# Fitting a helical minibinder to an IS110-like transposase domain

A surface that mixes hydrophobic side chains with charged ones poses a chemical problem: a binder must cover the first kind without stripping water from the second and offering nothing in return. Here an 82-residue minibinder faced such a surface on a transposase IS110-like N-terminal domain-containing protein from Pseudomonadota. All structures and binding changes below were predicted by computation, not observed in experiments.

Target sequence: MLFCGIDLHSNNSFVVVSDDNDKVLFSKRLPNNLMEVCAALSPYRQELCGIVVESTYNWYWLVDGLIEAGYTLHLANITAIKQYDGL

Starting binder: NDDDLVTPADRASEARPLSRAEERAIRRLMGLSAPLLRALALALLMMIRYLERQGDPRQARMTRRRMILVRHAKRRVKAAQQ

Folding the sequences together gives this model.
């Protein structure tokens, strides 16, 4: 099983894909562009069990886009904001 | 594993006691699986390294504190499963 962590910054997304043995399969800084993120995740799509996104910036474009593409999304609620509805 | 993420700067940040707000954040993060929390911690580590190279140590320290909370949550999730 594969797992994805994304930390979304103002100009960049930092994307990691790892397995359940803590092996990193992908780690890259990507531009804040949904098509770039989807292209990077596409090779892992069938094995990804979930994606967790952490951000203090506007994240709706990324989260909504990945949900629309069929991924399982979680928000990391570190800043005490209520969880995104529907997650 | 957690040891791959721990540096001297990580240990300095961990020495600061957890606030009540930080304890609540850890409990919210514990709703995620340990593998997801590890993937997130690695993404945060990439952000920290990037911020340090860009000369933004304040943001790097803030991001490192968030990564430390994620690692706490992962440890607690794994302990609860044992």
């Amino acid at each position: 099983m594969l797992f994805c962590g994304i930390d979304l910054h103002s100009n960049n997304s930092f994307v990691v894909v790892s397995d359940d043995n803590d092996k990193v399969l992908f780690s890259k800084r990507l531009p804040n562009n949904l098509m770039e993120v989807c292209a990077a995740l596409s090779p892992y799509r069938q094995e990804l069990c979930g994606i967790v996104v952490e951000s203090t910036y506007n994240w709706y474009w990324l989260v909504d886009g990945l949900i629309e593409a069929g991924y399982t999304l979680h928000l990391a609620n570190i800043t005490a904001i209520k969880q995104y509805d529907g997650l | 594993n957690d040891d791959d993420l721990v540096t001297p700067a990580d240990r300095a940040s961990e020495a600061r006691p957890l606030s009540r707000a930080e304890e609540r954040a850890i409990r919210r993060l514990m709703g995620l699986s340990a593998p997801l929390l590890r993937a997130l911690a690695l993404a945060l580590l990439m952000m920290i390294r990037y911020l340090e190279r860009q000369g933004d140590p304040r943001q790097a320290r803030m991001t490192r504190r968030r990564m430390i909370l994620v690692r706490h949550a992962k440890r607690r999730v794994k302990a609860a499963q044992q």

Every swap changed the binder, and each candidate was built on and compared with the current lead, initially the starting design.

## 1. p.Asn1Leu/p.Ala25Phe/p.Ala39Pro/p.Tyr50Gln

The predicted interaction made by this candidate gained greatly in strength over the starting design. In binder helix 2, Phe25 reached target Glu54, Ala76, Asn77 and Ile78, where alanine had made no lasting contact. In helix 3, Pro39 added target Gly5 and Val16 to alanine's partners, Phe3 and Cys4, while Gln50 hydrogen-bonded to target Asn12 and Arg29. Broader packing may have helped, but no swap could be credited alone. All four were carried forward.

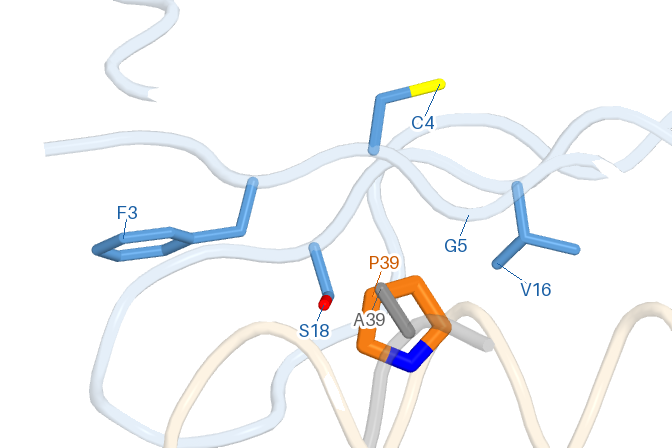
The p.Ala39Pro swap near target Phe3, Cys4, Gly5 and Val16, with the old side chain gray, the new one orange and target residues blue. Here and below, any dashes link polar atoms that lie close in one sampled model; a bond that most other predictions lack is treated as absent in the text.

## 2. p.Gln50Tyr

Applied to the current lead, p.Gln50Tyr was predicted to be roughly neutral for binding. Tyrosine gave up glutamine's hydrogen bonds to target Asn12 and Arg29 and lay against Phe14 and Arg29. Ring packing apparently compensated for the lost polar contacts. The lead kept glutamine.

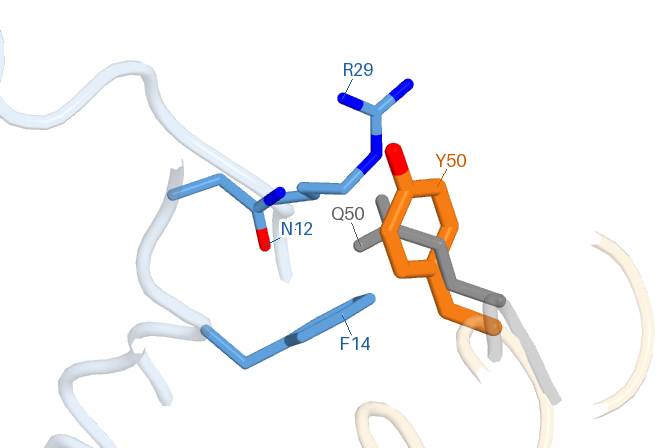
The p.Gln50Tyr swap beside target Asn12, Phe14 and Arg29.

## 3. p.Arg66Glu

The binder bearing p.Arg66Glu was predicted to stick far worse than the current lead. In binder helix 4, Arg66 had formed a salt bridge with target Glu54. Glutamate instead brought negative charge near target Asp7 and Glu54, probably turning attraction into repulsion.

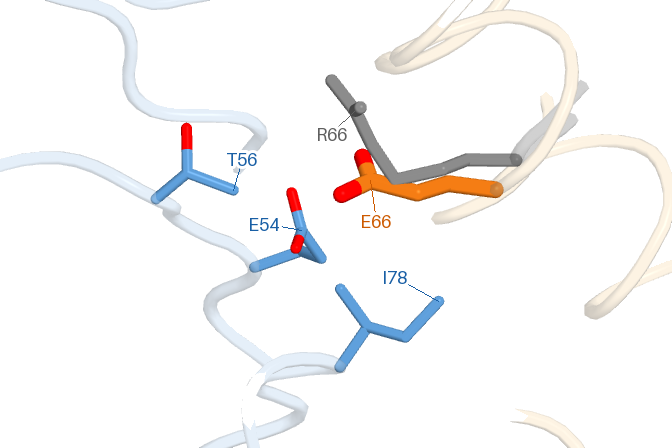
The p.Arg66Glu swap beside target Glu54, Thr56 and Ile78.

## 4. p.Leu29Phe

Incorporating p.Leu29Phe was expected to reduce affinity sharply. The new ring in helix 2 rested on target Ala76, which leucine had only grazed. However, binder Phe25 lost target Ala76 and Ile78, and binder Leu32 lost target Val52, suggesting that the extra bulk displaced its neighbors.

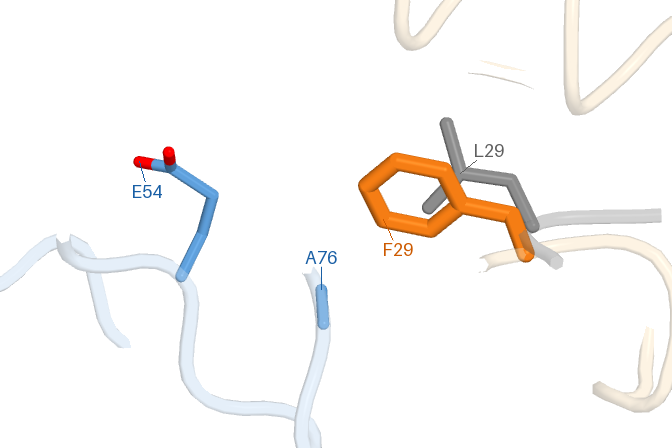
The p.Leu29Phe swap with target Glu54 and Ala76.

## 5. p.Arg28Ser/p.Leu32Asp/p.Leu44Thr/p.Met47Tyr

Against the target, this form was predicted to perform far worse than the current lead. It had no reliable bound arrangement, so its contacts could not be read. Binder Leu32, in a loop, had covered target Val52 and His74, and binder Met47 had met target Asp7, His9 and Phe14. Putting aspartate in a hydrophobic contact was one plausible cause among the four swaps.

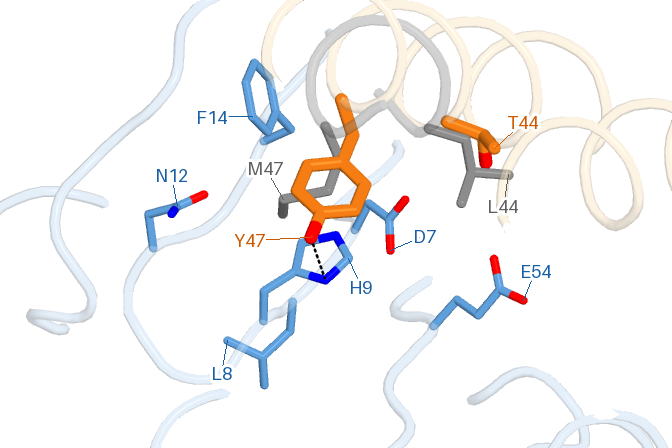
The p.Met47Tyr and p.Leu44Thr swaps with target Asp7, His9, Phe14 and Glu54.

## 6. p.Leu29Val/p.Leu32Glu/p.Leu51Asn/p.Arg66Lys

This candidate's modelled interaction lost much of the current lead's strength, and its placement was uncertain. Binder Leu32 again became an acid, which would be costly to bury against target Val52. Lysine preserved the charge that had paired with target Glu54, making it a less obvious suspect, though no swap was isolated here.

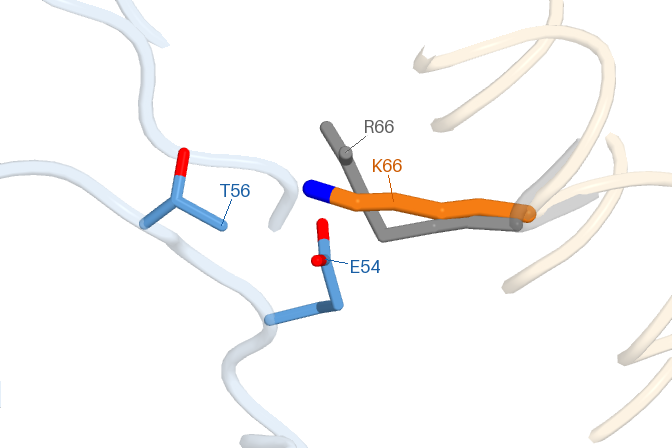
The p.Arg66Lys swap near target Glu54 and Thr56, with the variant overlaid on the earlier design's pose.

## 7. p.Pro39Ala/p.Met46Lys/p.Met47Arg/p.Gln59Gly

Together, these swaps were predicted to be about neutral for binding. In binder helix 3, Arg47 kept methionine's packing partners and added a salt bridge to target Asp7 and hydrogen bonds to Asp7 and Asn12. Binder Lys46 hydrogen-bonded to target Ser27, while binder Ala39 lost proline's reach to target Gly5 and Val16. Gains and losses may have cancelled, and the lead stood.

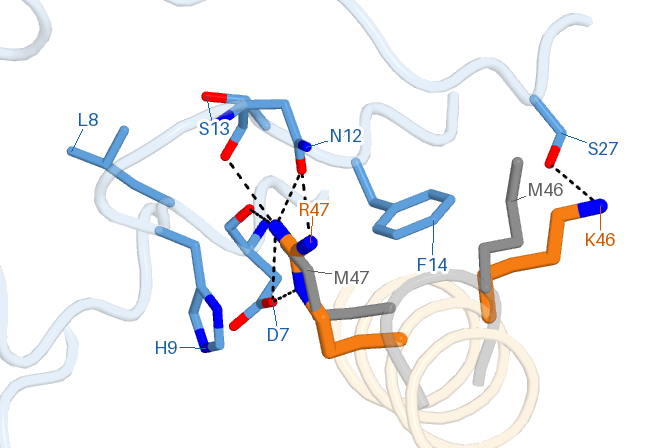
The p.Met47Arg and p.Met46Lys swaps with target Asp7, Asn12, Phe14 and Ser27.

## 8. p.Pro39Gln

The binder bearing p.Pro39Gln was computed to stick far worse than the current lead, and no dependable complex emerged. Proline had nestled against target strand residues Phe3, Cys4, Gly5 and Val16. Since alanine also fitted there, glutamine was probably too long or too polar for the space.

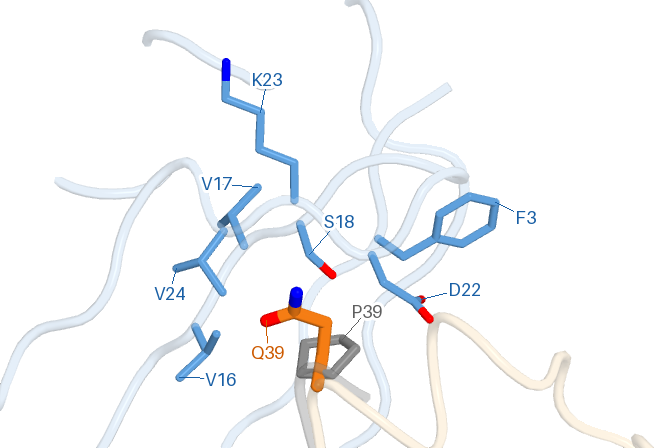
The p.Pro39Gln swap near target Phe3, Val16 and Ser18, with the variant overlaid on the earlier design's pose.

## 9. p.Arg66Tyr

Incorporating p.Arg66Tyr greatly reduced predicted affinity. Tyrosine leaned on target Ile78 but could not replace the salt bridge to Glu54. Because an uncharged replacement also fared badly, the positive charge itself seemed valuable, beyond merely avoiding repulsion.

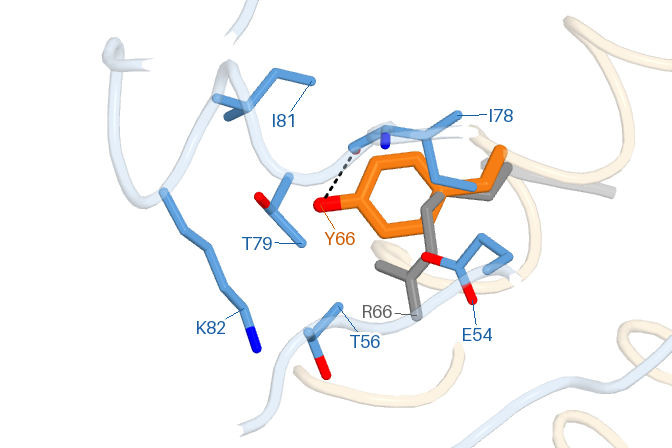
The p.Arg66Tyr swap among target Glu54, Ile78 and Ile81.

## 10. p.Arg28Ala/p.Leu36Gly/p.Leu42Met/p.Ala43Leu

In the predictions, this form performed far worse than the current lead and could not be placed reliably. In binder helix 3, Leu36 had spanned target Phe3, Gly50, Ile51, Val52 and His74, while binder Ala43 had sat against target Ile6 and Phe14. Glycine may have left a cavity, and leucine may have crowded alanine's space, but their effects were not separated.

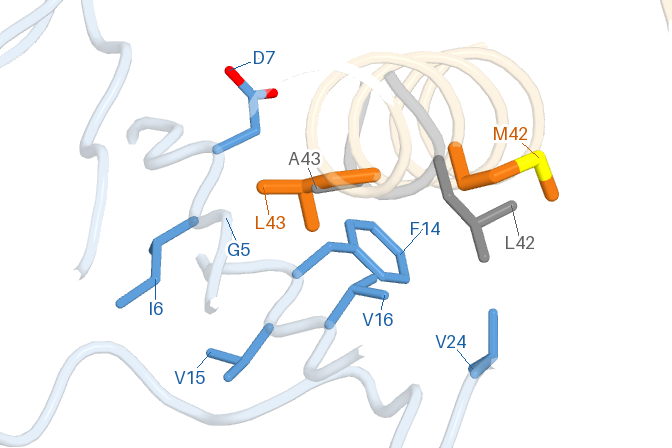
The p.Ala43Leu and p.Leu42Met swaps near target Ile6, Phe14 and Val16, with the variant overlaid on the earlier design's pose.

## 11. p.Ser33Glu/p.Leu44Phe/p.Met47Arg/p.Gln50Tyr

The computed interaction of this candidate roughly kept the current lead's strength, but the binder sat differently. Binder residue 47 left target Asp7, His9 and Phe14 for a salt bridge with Asp22. Binder Phe44 also met target Asp22, and binder Tyr50 lay on target Met1, Phe3 and Cys49. The tie therefore said little about the original arrangement, and the swaps were not kept.

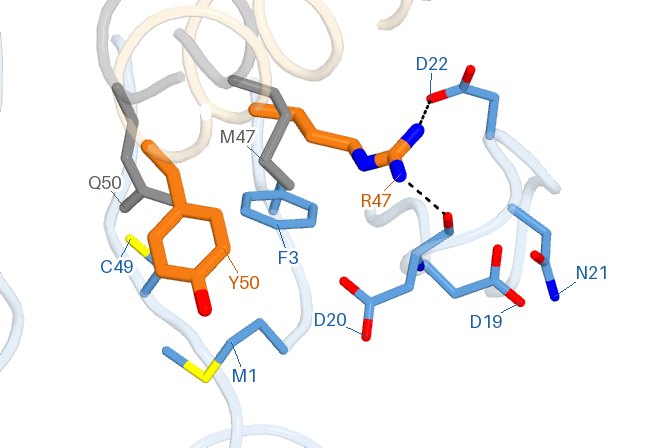
The p.Met47Arg and p.Gln50Tyr swaps near target Met1, Phe3, Asp20 and Asp22, with the old binder overlaid on the new pose.

## 12. p.Leu44Phe/p.Met46Glu/p.Met47Arg/p.Gln54Met

Applied to the current lead, this set was predicted to be essentially neutral. Binder Arg47 paired with target Asp7, and binder Phe44 touched target Asp7 and Glu54. Meanwhile, binder Glu46 lacked methionine's contacts with target Ser27 and Lys28, and binder Gln50 lost its hydrogen bonds. As in candidate 7, a new salt bridge came without a net gain, and the lead was unchanged.

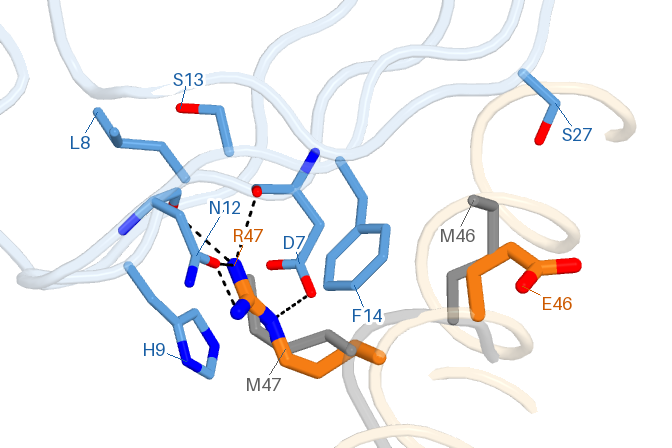
The p.Met47Arg and p.Met46Glu swaps with target Asp7, Asn12, Phe14 and Ser27.

## 13. p.Leu44Gln

The binder bearing p.Leu44Gln was predicted to stick better than the current lead. Leucine in helix 3 had pressed a nonpolar side chain against target Asp7. Glutamine kept that contact and hydrogen-bonded to target Glu54, so its amide probably suited this acidic patch better. Nearby packing also shifted, with binder Leu40 meeting target Glu54 and binder Thr63 meeting target His9. The swap was carried forward.

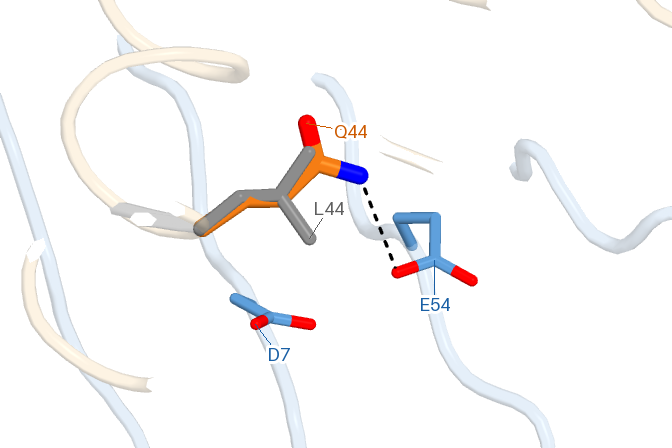
The p.Leu44Gln swap beside target Asp7 and Glu54.

## 14. p.Val6Leu/p.Phe25Ala/p.Pro39Ala/p.Gln50Tyr

Incorporating these swaps boosted predicted affinity. Three restored starting residues, each making fewer contacts than the residue it replaced, and binder Leu6, in a loop, had no stable target partner. However, binder Arg28 gained a hydrogen bond to the backbone of target Ile78, and binder Leu29 settled on target Ala76. Removing the ring at binder position 25 may have let helix 2 seat differently, though this was not tested alone. The candidate became the current lead.

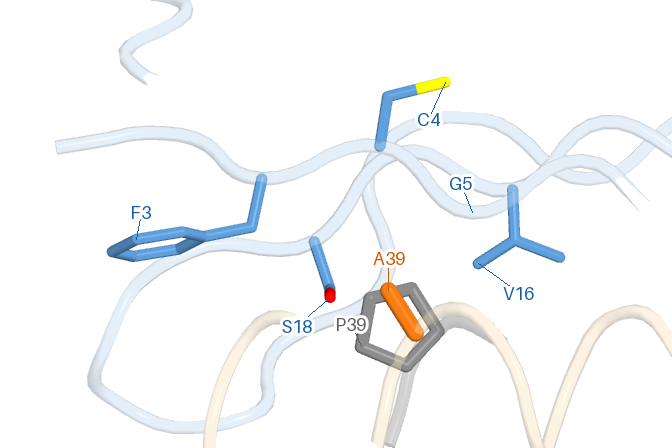
The p.Pro39Ala swap with target Phe3, Cys4 and Val16.

## 15. p.Leu42Tyr

The p.Leu42Tyr form was predicted to perform on a par with the current lead. Tyrosine in helix 3 kept leucine's contact with target Val16 and added Val24, while binder Arg38 lost a hydrogen bond to the backbone of target Asp22. There seemed to be room for a ring but little reward, and leucine stayed.

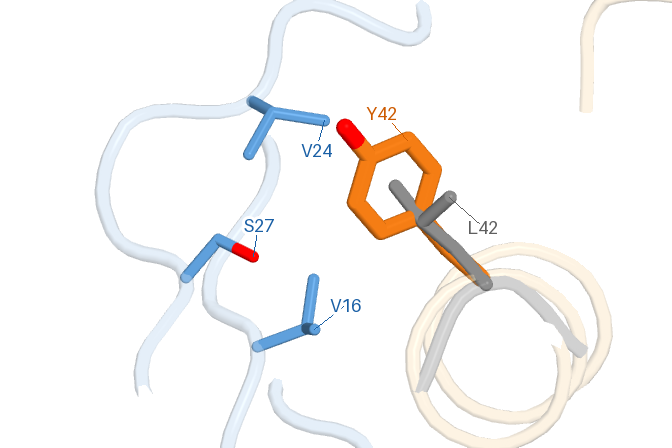
The p.Leu42Tyr swap beside target Val16, Val24 and Ser27.

## 16. p.Arg66Lys

The modelled interaction of the p.Arg66Lys variant kept about the strength of the current lead. Lysine preserved the salt bridge to target Glu54, although binder Gln44 lost its hydrogen bond to that residue. Alongside candidates 3 and 9, this suggested that positive charge mattered more than arginine's shape. The lead retained arginine.

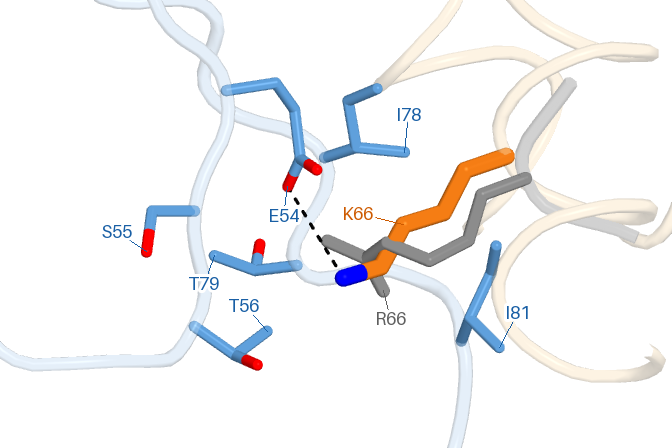
The p.Arg66Lys swap among target Glu54, Thr56, Ile78 and Ile81.

## 17. p.Arg28Lys

Applied to this binder, p.Arg28Lys was predicted to be about neutral and was not kept. Arginine in helix 2 had hydrogen-bonded to the backbone of target Asn77 and Ile78, whereas lysine found no lasting partner. Those bonds apparently contributed little, perhaps because water could substitute.

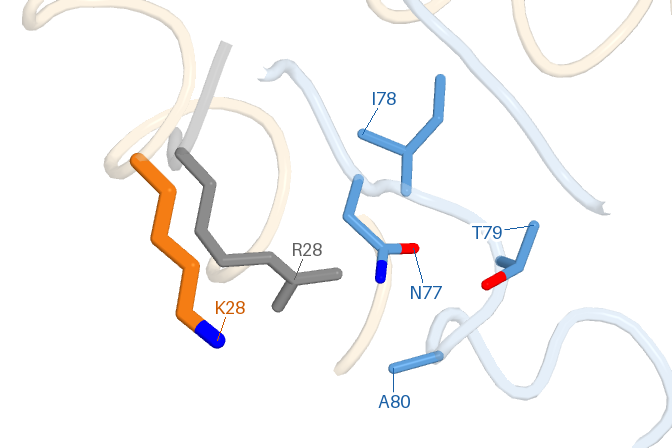
The p.Arg28Lys swap near target Asn77, Ile78 and Ala80.

## 18. p.Leu1Asn

The binder bearing p.Leu1Asn was expected to stick better than the current lead, and the swap was kept. Neither residue at the binder's N-terminus engaged the target consistently, so the contacts did not explain the gain.

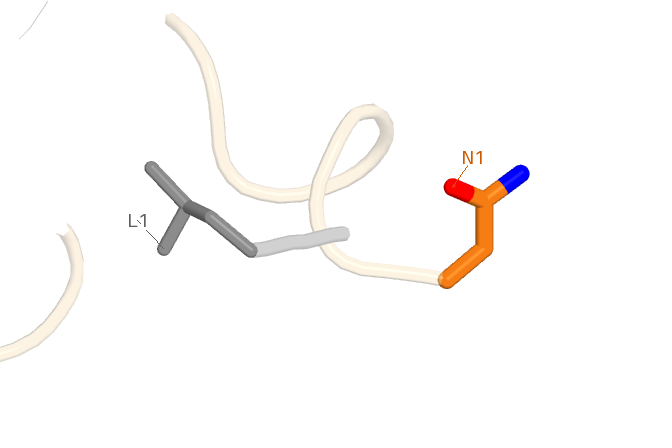
The p.Leu1Asn swap, with the old binder overlaid on the new pose and no target residue near enough to draw.

## The resulting design and the target's preferences

Candidate 18 was the best overall: NDDDLLTPADRASEARPLSRAEERAIRRLMGLSAPLLRALALAQLMMIRYLERQGDPRQARMTRRRMILVRHAKRRVKAAQQ

Its interface was modelled with confidence, and its predicted binding was far better than the starting design's. Yet it differed only by p.Val6Leu/p.Leu44Gln, and only the latter touched the target. Every swap from candidate 1 had been reversed, a warning against assuming that a favorable group of swaps is indispensable.

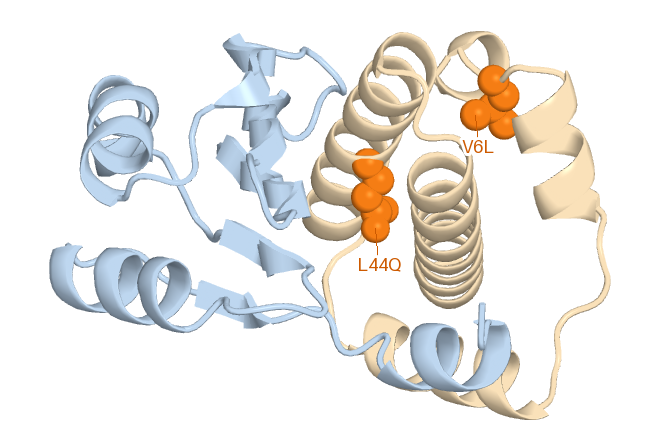
The final complex, with the target pale blue, the binder pale orange and side chains that differ from the start shown as orange spheres.

The predictions favored a largely hydrophobic face on binder helix 3, laid across the target's strands. Binder Leu36 covered target Phe3 and Val52, with binder Leu32 alongside on target His74. Binder position 39 suited compact alanine or proline, and position 43 probably also needed a small residue. At the target's acidic patch, the predictions favored glutamine at binder position 44 and arginine or lysine at 66, both facing target Glu54. Binder positions 28, 42, 46, 47 and 50 tolerated some substitution.

The predictions argued against losing the positive charge at binder position 66, or placing phenylalanine at 29 or glutamine at 39. Less certainly, since these swaps came only in groups, they disfavored acids at 32, glycine at 36 and leucine at 43.